Minibinder replacements against ribosomal protein bS6

The target was small ribosomal subunit protein bS6 from Eubacteriales.

Target sequence: MANQYQLITVLNPANGEEAVNSLIESIKSKIESGATIDALDNLGTKHLAYEINDQREGLYLKVVYTADSEFPKEIERVLNITDGVLRYLTVRVSE

Starting minibinder sequence: SEKKKLKILLKEAIKKFKKGEDKATKEERKRFKKLMKIVRKLLKGDDEDDEELLEEIEEYIEELLFIVLEVFFRPYIQ

The two are predicted to dock like this:
Amino acid sequence: MANQYQLITVLNPANGEEAVNSLIESIKSKIESGATIDALDNLGTKHLAYEINDQREGLYLKVVYTADSEFPKEIERVLNITDGVLRYLTVRVSE
Amino acid sequence: SEKKKLKILLKEAIKKFKKGEDKATKEERKRFKKLMKIVRKLLKGDDEDDEELLEEIEEYIEELLFIVLEVFFRPYIQ
């Protein structure tokens, strides 16, 4: 049974626009390997309340996707080992 | 529906914030509560077709989720 999820990631912008765009495409491709992307929104660079890896800024990327219930844990495992991903949060948005 | 999705997002933001609330500053708790009240008020309307209002609500919910991301993952101080 497929469910809809909203993923917000905080990405490290320090290596420049080309590097962060490559990272966004990599994340998109990894999600597409097991899910259907319903929306992908770059919410822009925002100031962080505290430093993460010496960074006070993060680029917020929102992805809404549809997948089977085991997929969010799998994509979160991938995000944990993906360079440039500072934080992430997944919320199930379907009943 | 979009409004139903927004209500689910608000509920989850509140749930996650409460799990990390002990790591939040007073200012973060006040800001979260203020935004939560705004979103609750806007969601009470019978305005399912108001695209601009739904986008405004979504932006406020995104702000709540940004606070959750900062607080929930904040290291505990020794």

All structures and outcomes described here were predicted by computation, and none was measured in an experiment.

The first design carried E70D and scored above the starting sequence. Binder Glu70, in helix 3, had hydrogen bonded to the backbone of target Ala49. Asp70 rested against that alanine instead and kept a backbone hydrogen bond with target Tyr50. The shorter acid may have fitted more easily beside this target loop. This design became the current lead.

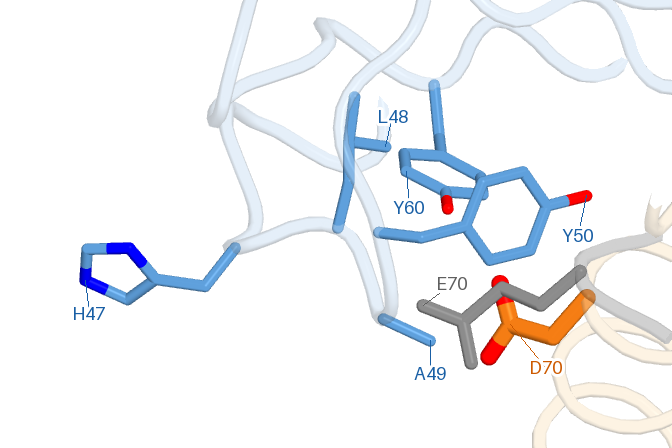
E70D, with the old side chain in gray, the new one in orange, and target residues including Ala49 and Tyr50 in blue. Dashes in these pictures mark polar contacts in a single prediction; some don't hold up in repeat predictions, and the text doesn't count them.

I8K+D70E was strongly disfavored by the calculation. In binder helix 1, Lys8 touched target Val93 as isoleucine had, but brought a charge to a hydrophobic contact. The restored Glu70 lay against target Ala49 without the backbone hydrogen bond to Tyr50. Either replacement could have contributed, and neither was kept.

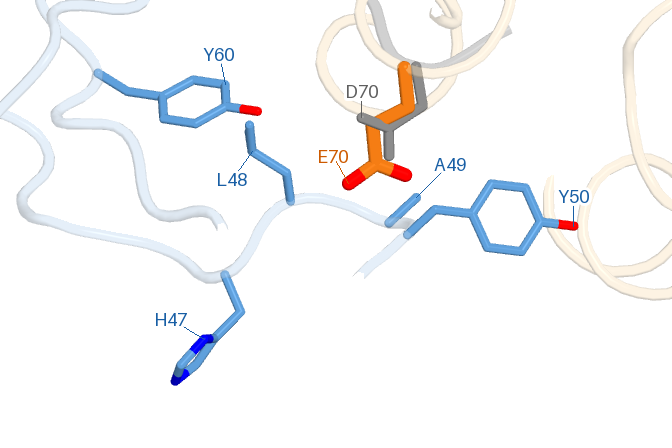
D70E beside target Leu48, Ala49 and Tyr50.

With I8Y+E28Y, the design was expected to be a much weaker binder than the current lead. Binder Ile8 had contacted target Val93, while Glu28 in helix 2 had only grazed target Ala49. The variant could not be placed reliably on the target, so its contacts offered no explanation, and both tyrosines were dropped.

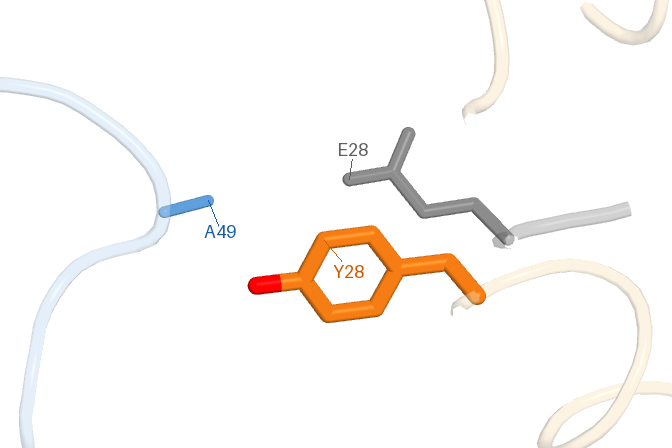
E28Y near target Ala49, with the variant laid onto the earlier design's pose.

L69M+F73W was expected to enhance affinity and became the current lead. Binder Leu69 had touched target Ile8, Tyr60 and Leu89. The flexible Met69 gave up Tyr60 but added Val10, Arg87 and Tyr88 on the target's strands. One helical turn along, Trp73 kept the phenylalanine's contacts with target Arg87 and Tyr88, lost Leu89, and hydrogen bonded to the Tyr88 backbone, which a phenylalanine side chain cannot do. Broader packing and the new bond may both have helped, but their effects were not separated.

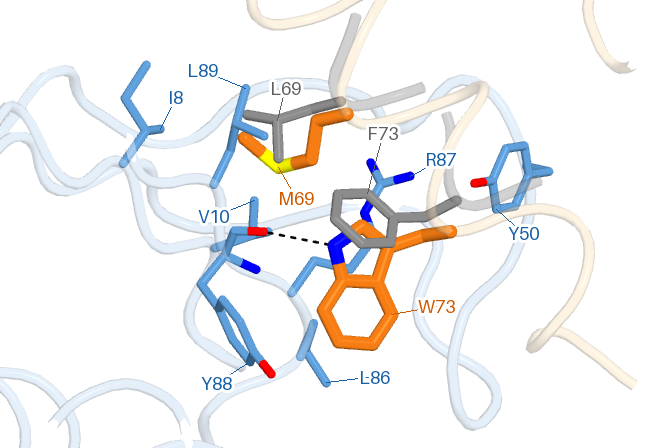
L69M+F73W among target Ile8, Val10, Arg87, Tyr88 and Leu89.

The design with L65F+D70L scored far below the current lead and was set aside. Binder Phe65 retained the leucine's contacts with target Ile8 and Leu89 and added Val91. Leu70 touched target Leu48, but lost the aspartate's salt bridge to Arg87 and backbone hydrogen bond with Tyr50. The bond from binder Trp73 to target Tyr88 also disappeared. These polar losses made D70L the likelier cause.

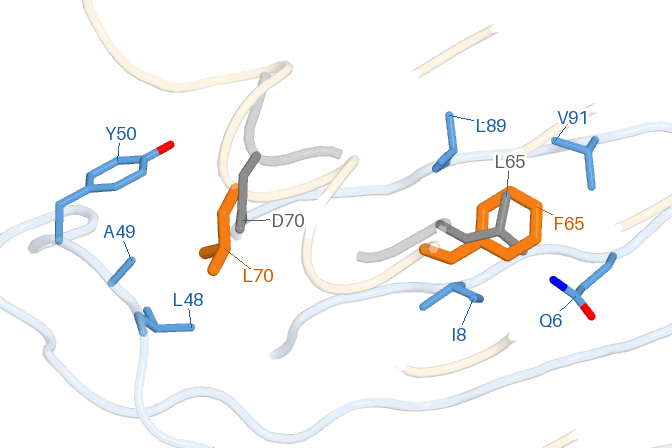
L65F+D70L with target Ile8, Leu48, Tyr50, Leu89 and Val91.

E62F was expected to reduce affinity greatly and was not kept. Binder Glu62, in helix 3, had formed a salt bridge with target Lys62. Phenylalanine lay against that lysine and target Ile8 but could not balance the positive charge, which suggested that the charge pair was worth more here than added hydrophobic contact.

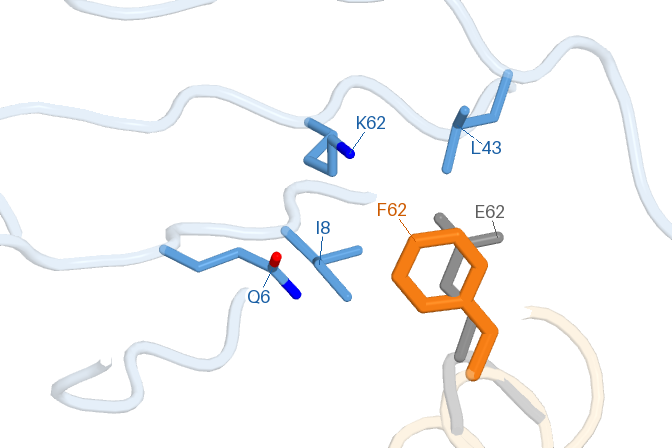
E62F beside target Ile8, Leu43 and Lys62.

F72Y+I77N scored about level with the current lead, which stayed in place. Binder Tyr72 met target Leu89 just as phenylalanine had. In the binder's tail, Asn77 lost the isoleucine's contacts with target Tyr50 and Ile52. Those contacts seemed dispensable, unless another change offset their loss.

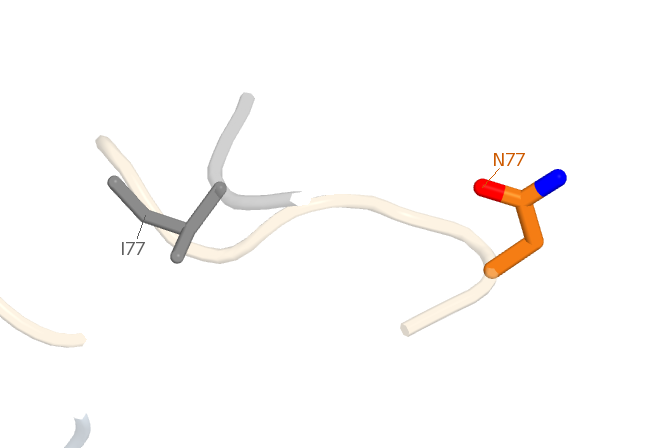
I77N, with the old binder laid onto the new pose and no target residue close enough to draw.

The calculation heavily disfavored M69W+R74L, and the pair was discarded. Binder Met69 had nestled among target Ile8, Val10, Arg87, Tyr88 and Leu89, while Arg74 had lain against target Tyr50 and shared a backbone hydrogen bond with it. No dependable arrangement of the new complex emerged. Tryptophan may have been too bulky for the methionine's site, but there were no reliable contacts to show which replacement mattered.

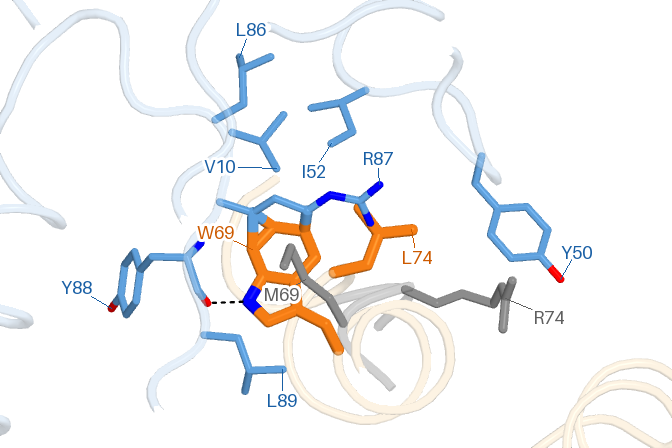
M69W+R74L with target Val10, Tyr50, Arg87, Tyr88 and Leu89.

L65F+V68S left predicted affinity essentially unchanged and was not adopted. Binder Phe65 touched target Ile8 and Val91, where leucine had touched Ile8 and Leu89. The small, polar Ser68 lost the valine's contact with target Leu89, so neither position now covered that residue. A gain at one position could have cancelled a loss at the other.

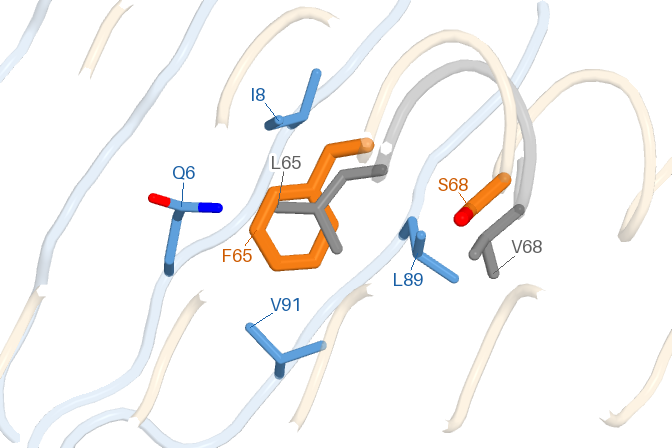
L65F+V68S near target Ile8, Leu89 and Val91.

K16L+F66V was neither favored nor disfavored, so the current lead stood. Binder Lys16 had contacted target Val91, whereas Leu16 only brushed Leu89 and Val91. Binder Phe66 had spanned target Ile8, Leu43, Lys46 and Tyr60, and the smaller valine reached only Tyr60. Gains elsewhere, including a backbone hydrogen bond between binder Trp73 and target Tyr50, may have compensated.

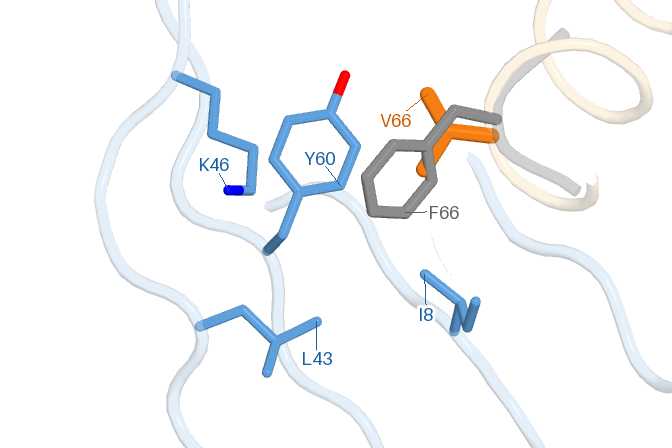
F66V beside target Ile8, Leu43, Lys46 and Tyr60.

W73L gave a design expected to be a far weaker binder, and tryptophan was retained. Binder Leu73 still touched target Arg87, but lost both the packing against Tyr88 and the hydrogen bond to its backbone. Binder Asp70 also lost its backbone bond with target Tyr50. Leucine has neither a broad ring nor a side-chain hydrogen bond donor, so hydrophobicity alone appeared insufficient here.

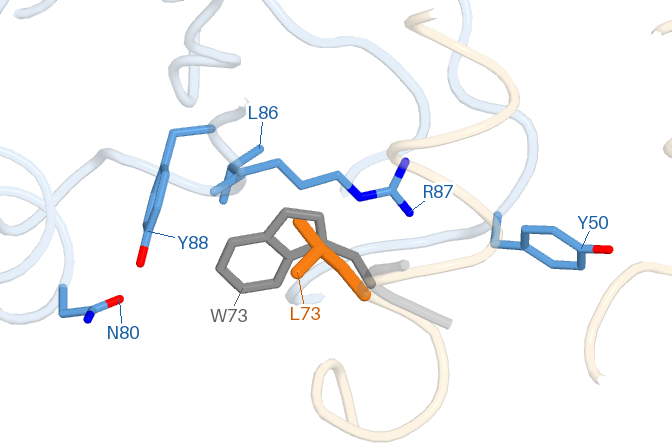
W73L with target Tyr50, Arg87 and Tyr88.

L65F on its own was favored by the calculation and became the current lead. The larger binder side chain kept target Ile8 and Leu89 and extended to Val91, plausibly covering the hydrophobic face of the strands more fully. Target Tyr50 also gained a backbone hydrogen bond with binder Trp73 and a contact with Pro75. This result implied that D70L and V68S had each masked the benefit of Phe65 in the earlier pairs.

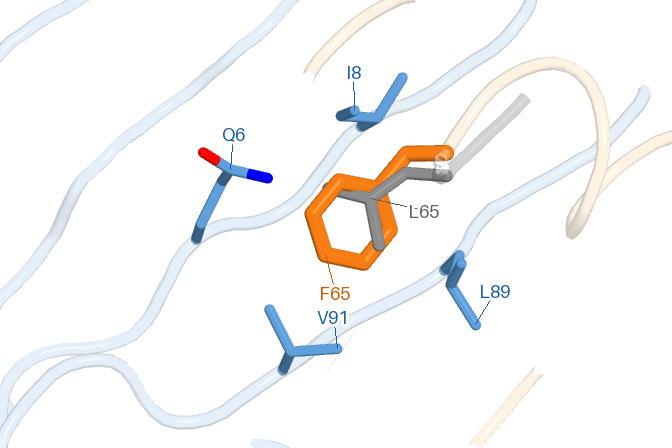
L65F against target Ile8, Leu89 and Val91.

E62F, now made alongside Phe65, scored far below the current lead and was rejected. Binder Phe62 preserved the glutamate's contacts with target Leu43 and Lys62 and added Ile8, but the salt bridge was gone. Neighboring binder Phe66 also lost target Ile8 and Leu43, so the new ring may have disturbed existing packing as well.

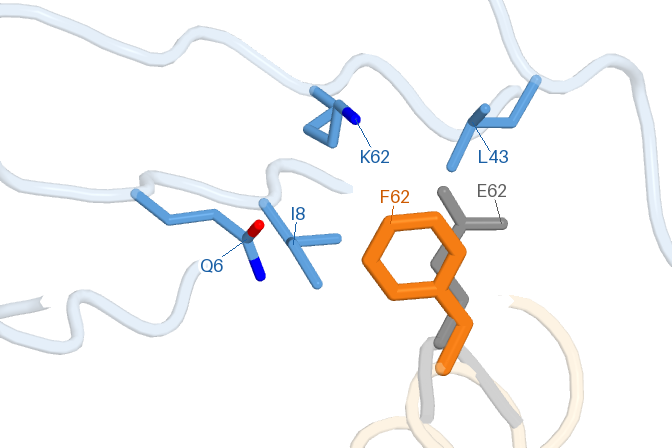
E62F among target Gln6, Ile8, Leu43 and Lys62.

A large reduction in affinity was expected from F66L+P75V, which was not carried forward. Binder Leu66 held on to target Lys46 and Tyr60 but lost Ile8 and Leu43. Val75 lacked the proline's contact with target Tyr50, which also lost its backbone bond with binder Trp73 and its packing with Arg74. Because the even smaller Val66 had been tolerated in another pair, removal of the rigid proline was the more plausible cause, though it was never tested alone.

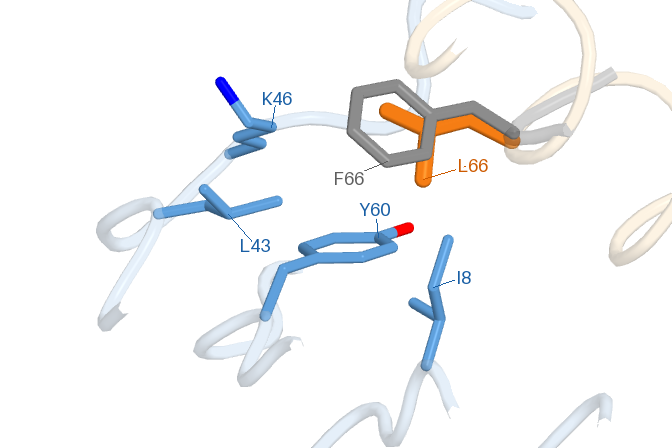
F66L beside target Ile8, Leu43, Lys46 and Tyr60.

K11R+G45N scored about the same as the current lead and did not displace it. Binder position 11, in helix 1, and position 45, in a loop, made no lasting contact with the target before or after replacement, consistent with the neutral result.

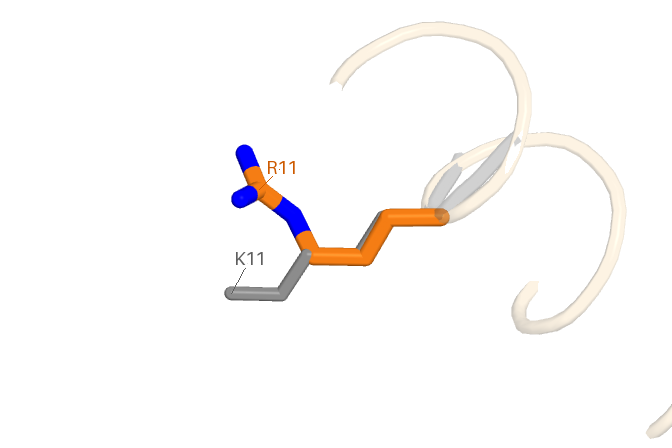
K11R, with no target residue near enough to be shown.

E62F+F72L was strongly disfavored and was dropped. Binder Phe62 touched only target Lys62, losing the glutamate's salt bridge and its contact with Leu43. Leu72 scarcely reached target Leu89, against which Phe72 had rested. E62F alone had already been very costly, so the effect of F72L remained uncertain.

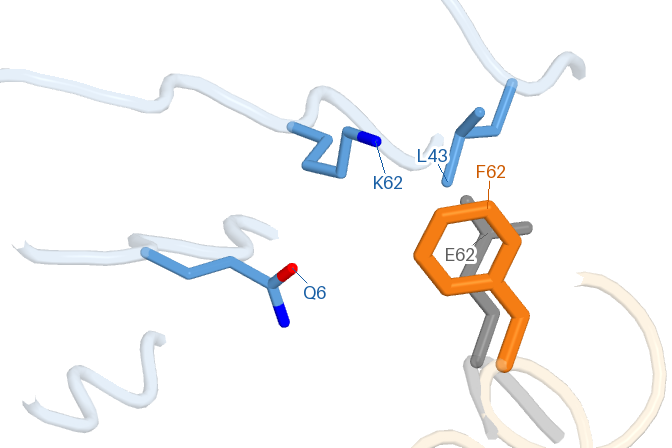
E62F near target Gln6, Leu43 and Lys62.

The R74Y design was expected to be a much weaker binder and was not kept. Binder Tyr74 still lay against target Tyr50, but the backbone hydrogen bonds that Tyr50 had shared with binder Arg74 and Asp70 were lost. Binder Val68 also lost target Leu89. The aromatic ring may have shifted the end of helix 3 and the loop following it.

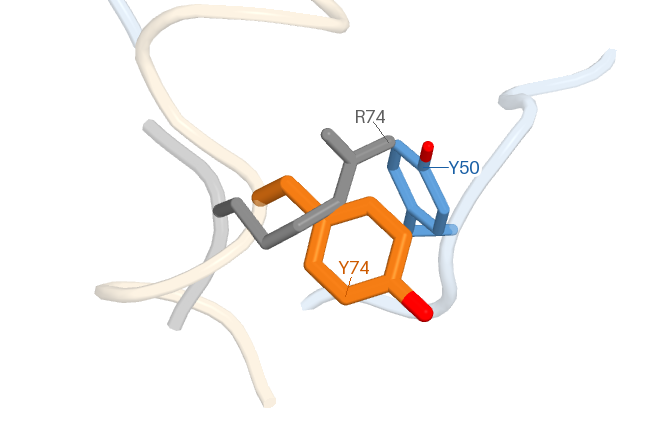
R74Y beside target Tyr50.

The best design overall carried L65F+L69M+E70D+F73W. It scored far above the starting minibinder, and its interface was predicted with confidence.

Final sequence: SEKKKLKILLKEAIKKFKKGEDKATKEERKRFKKLMKIVRKLLKGDDEDDEELLEEIEEYIEELFFIVMDVFWRPYIQ

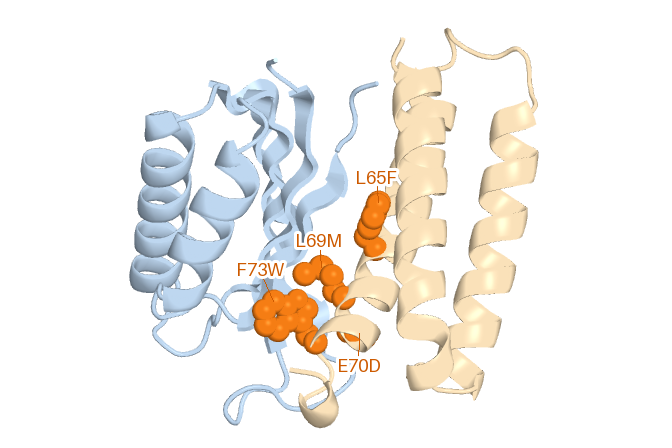
The whole final complex, with the target in pale blue, the binder in pale orange, and side chains that differ from the start as orange spheres.

The predictions favored a binder whose helix 3 covered the target's strands around Ile8, Leu89 and Val91 with hydrophobic side chains, while helix 1 rested near target Val93. On the binder, this meant phenylalanine at 65 and methionine at 69 together with tryptophan at 73, whose ring could both pack and hydrogen bond. Val68 probably helped, while position 66 tolerated valine and position 72 tolerated tyrosine, each in one pairing.

Around that patch, the calculation favored a glutamate at binder position 62 facing target Lys62, a short acid at 70 facing target Arg87, and binder Arg74 and probably Pro75 against target Tyr50. The clearest replacements to avoid were phenylalanine at 62, leucine at 73 and tyrosine at 74, with leucine at 70 also implicated. Each sacrificed a salt bridge or hydrogen bond, which suggested that added hydrophobic contact improved predicted affinity only when those polar interactions survived.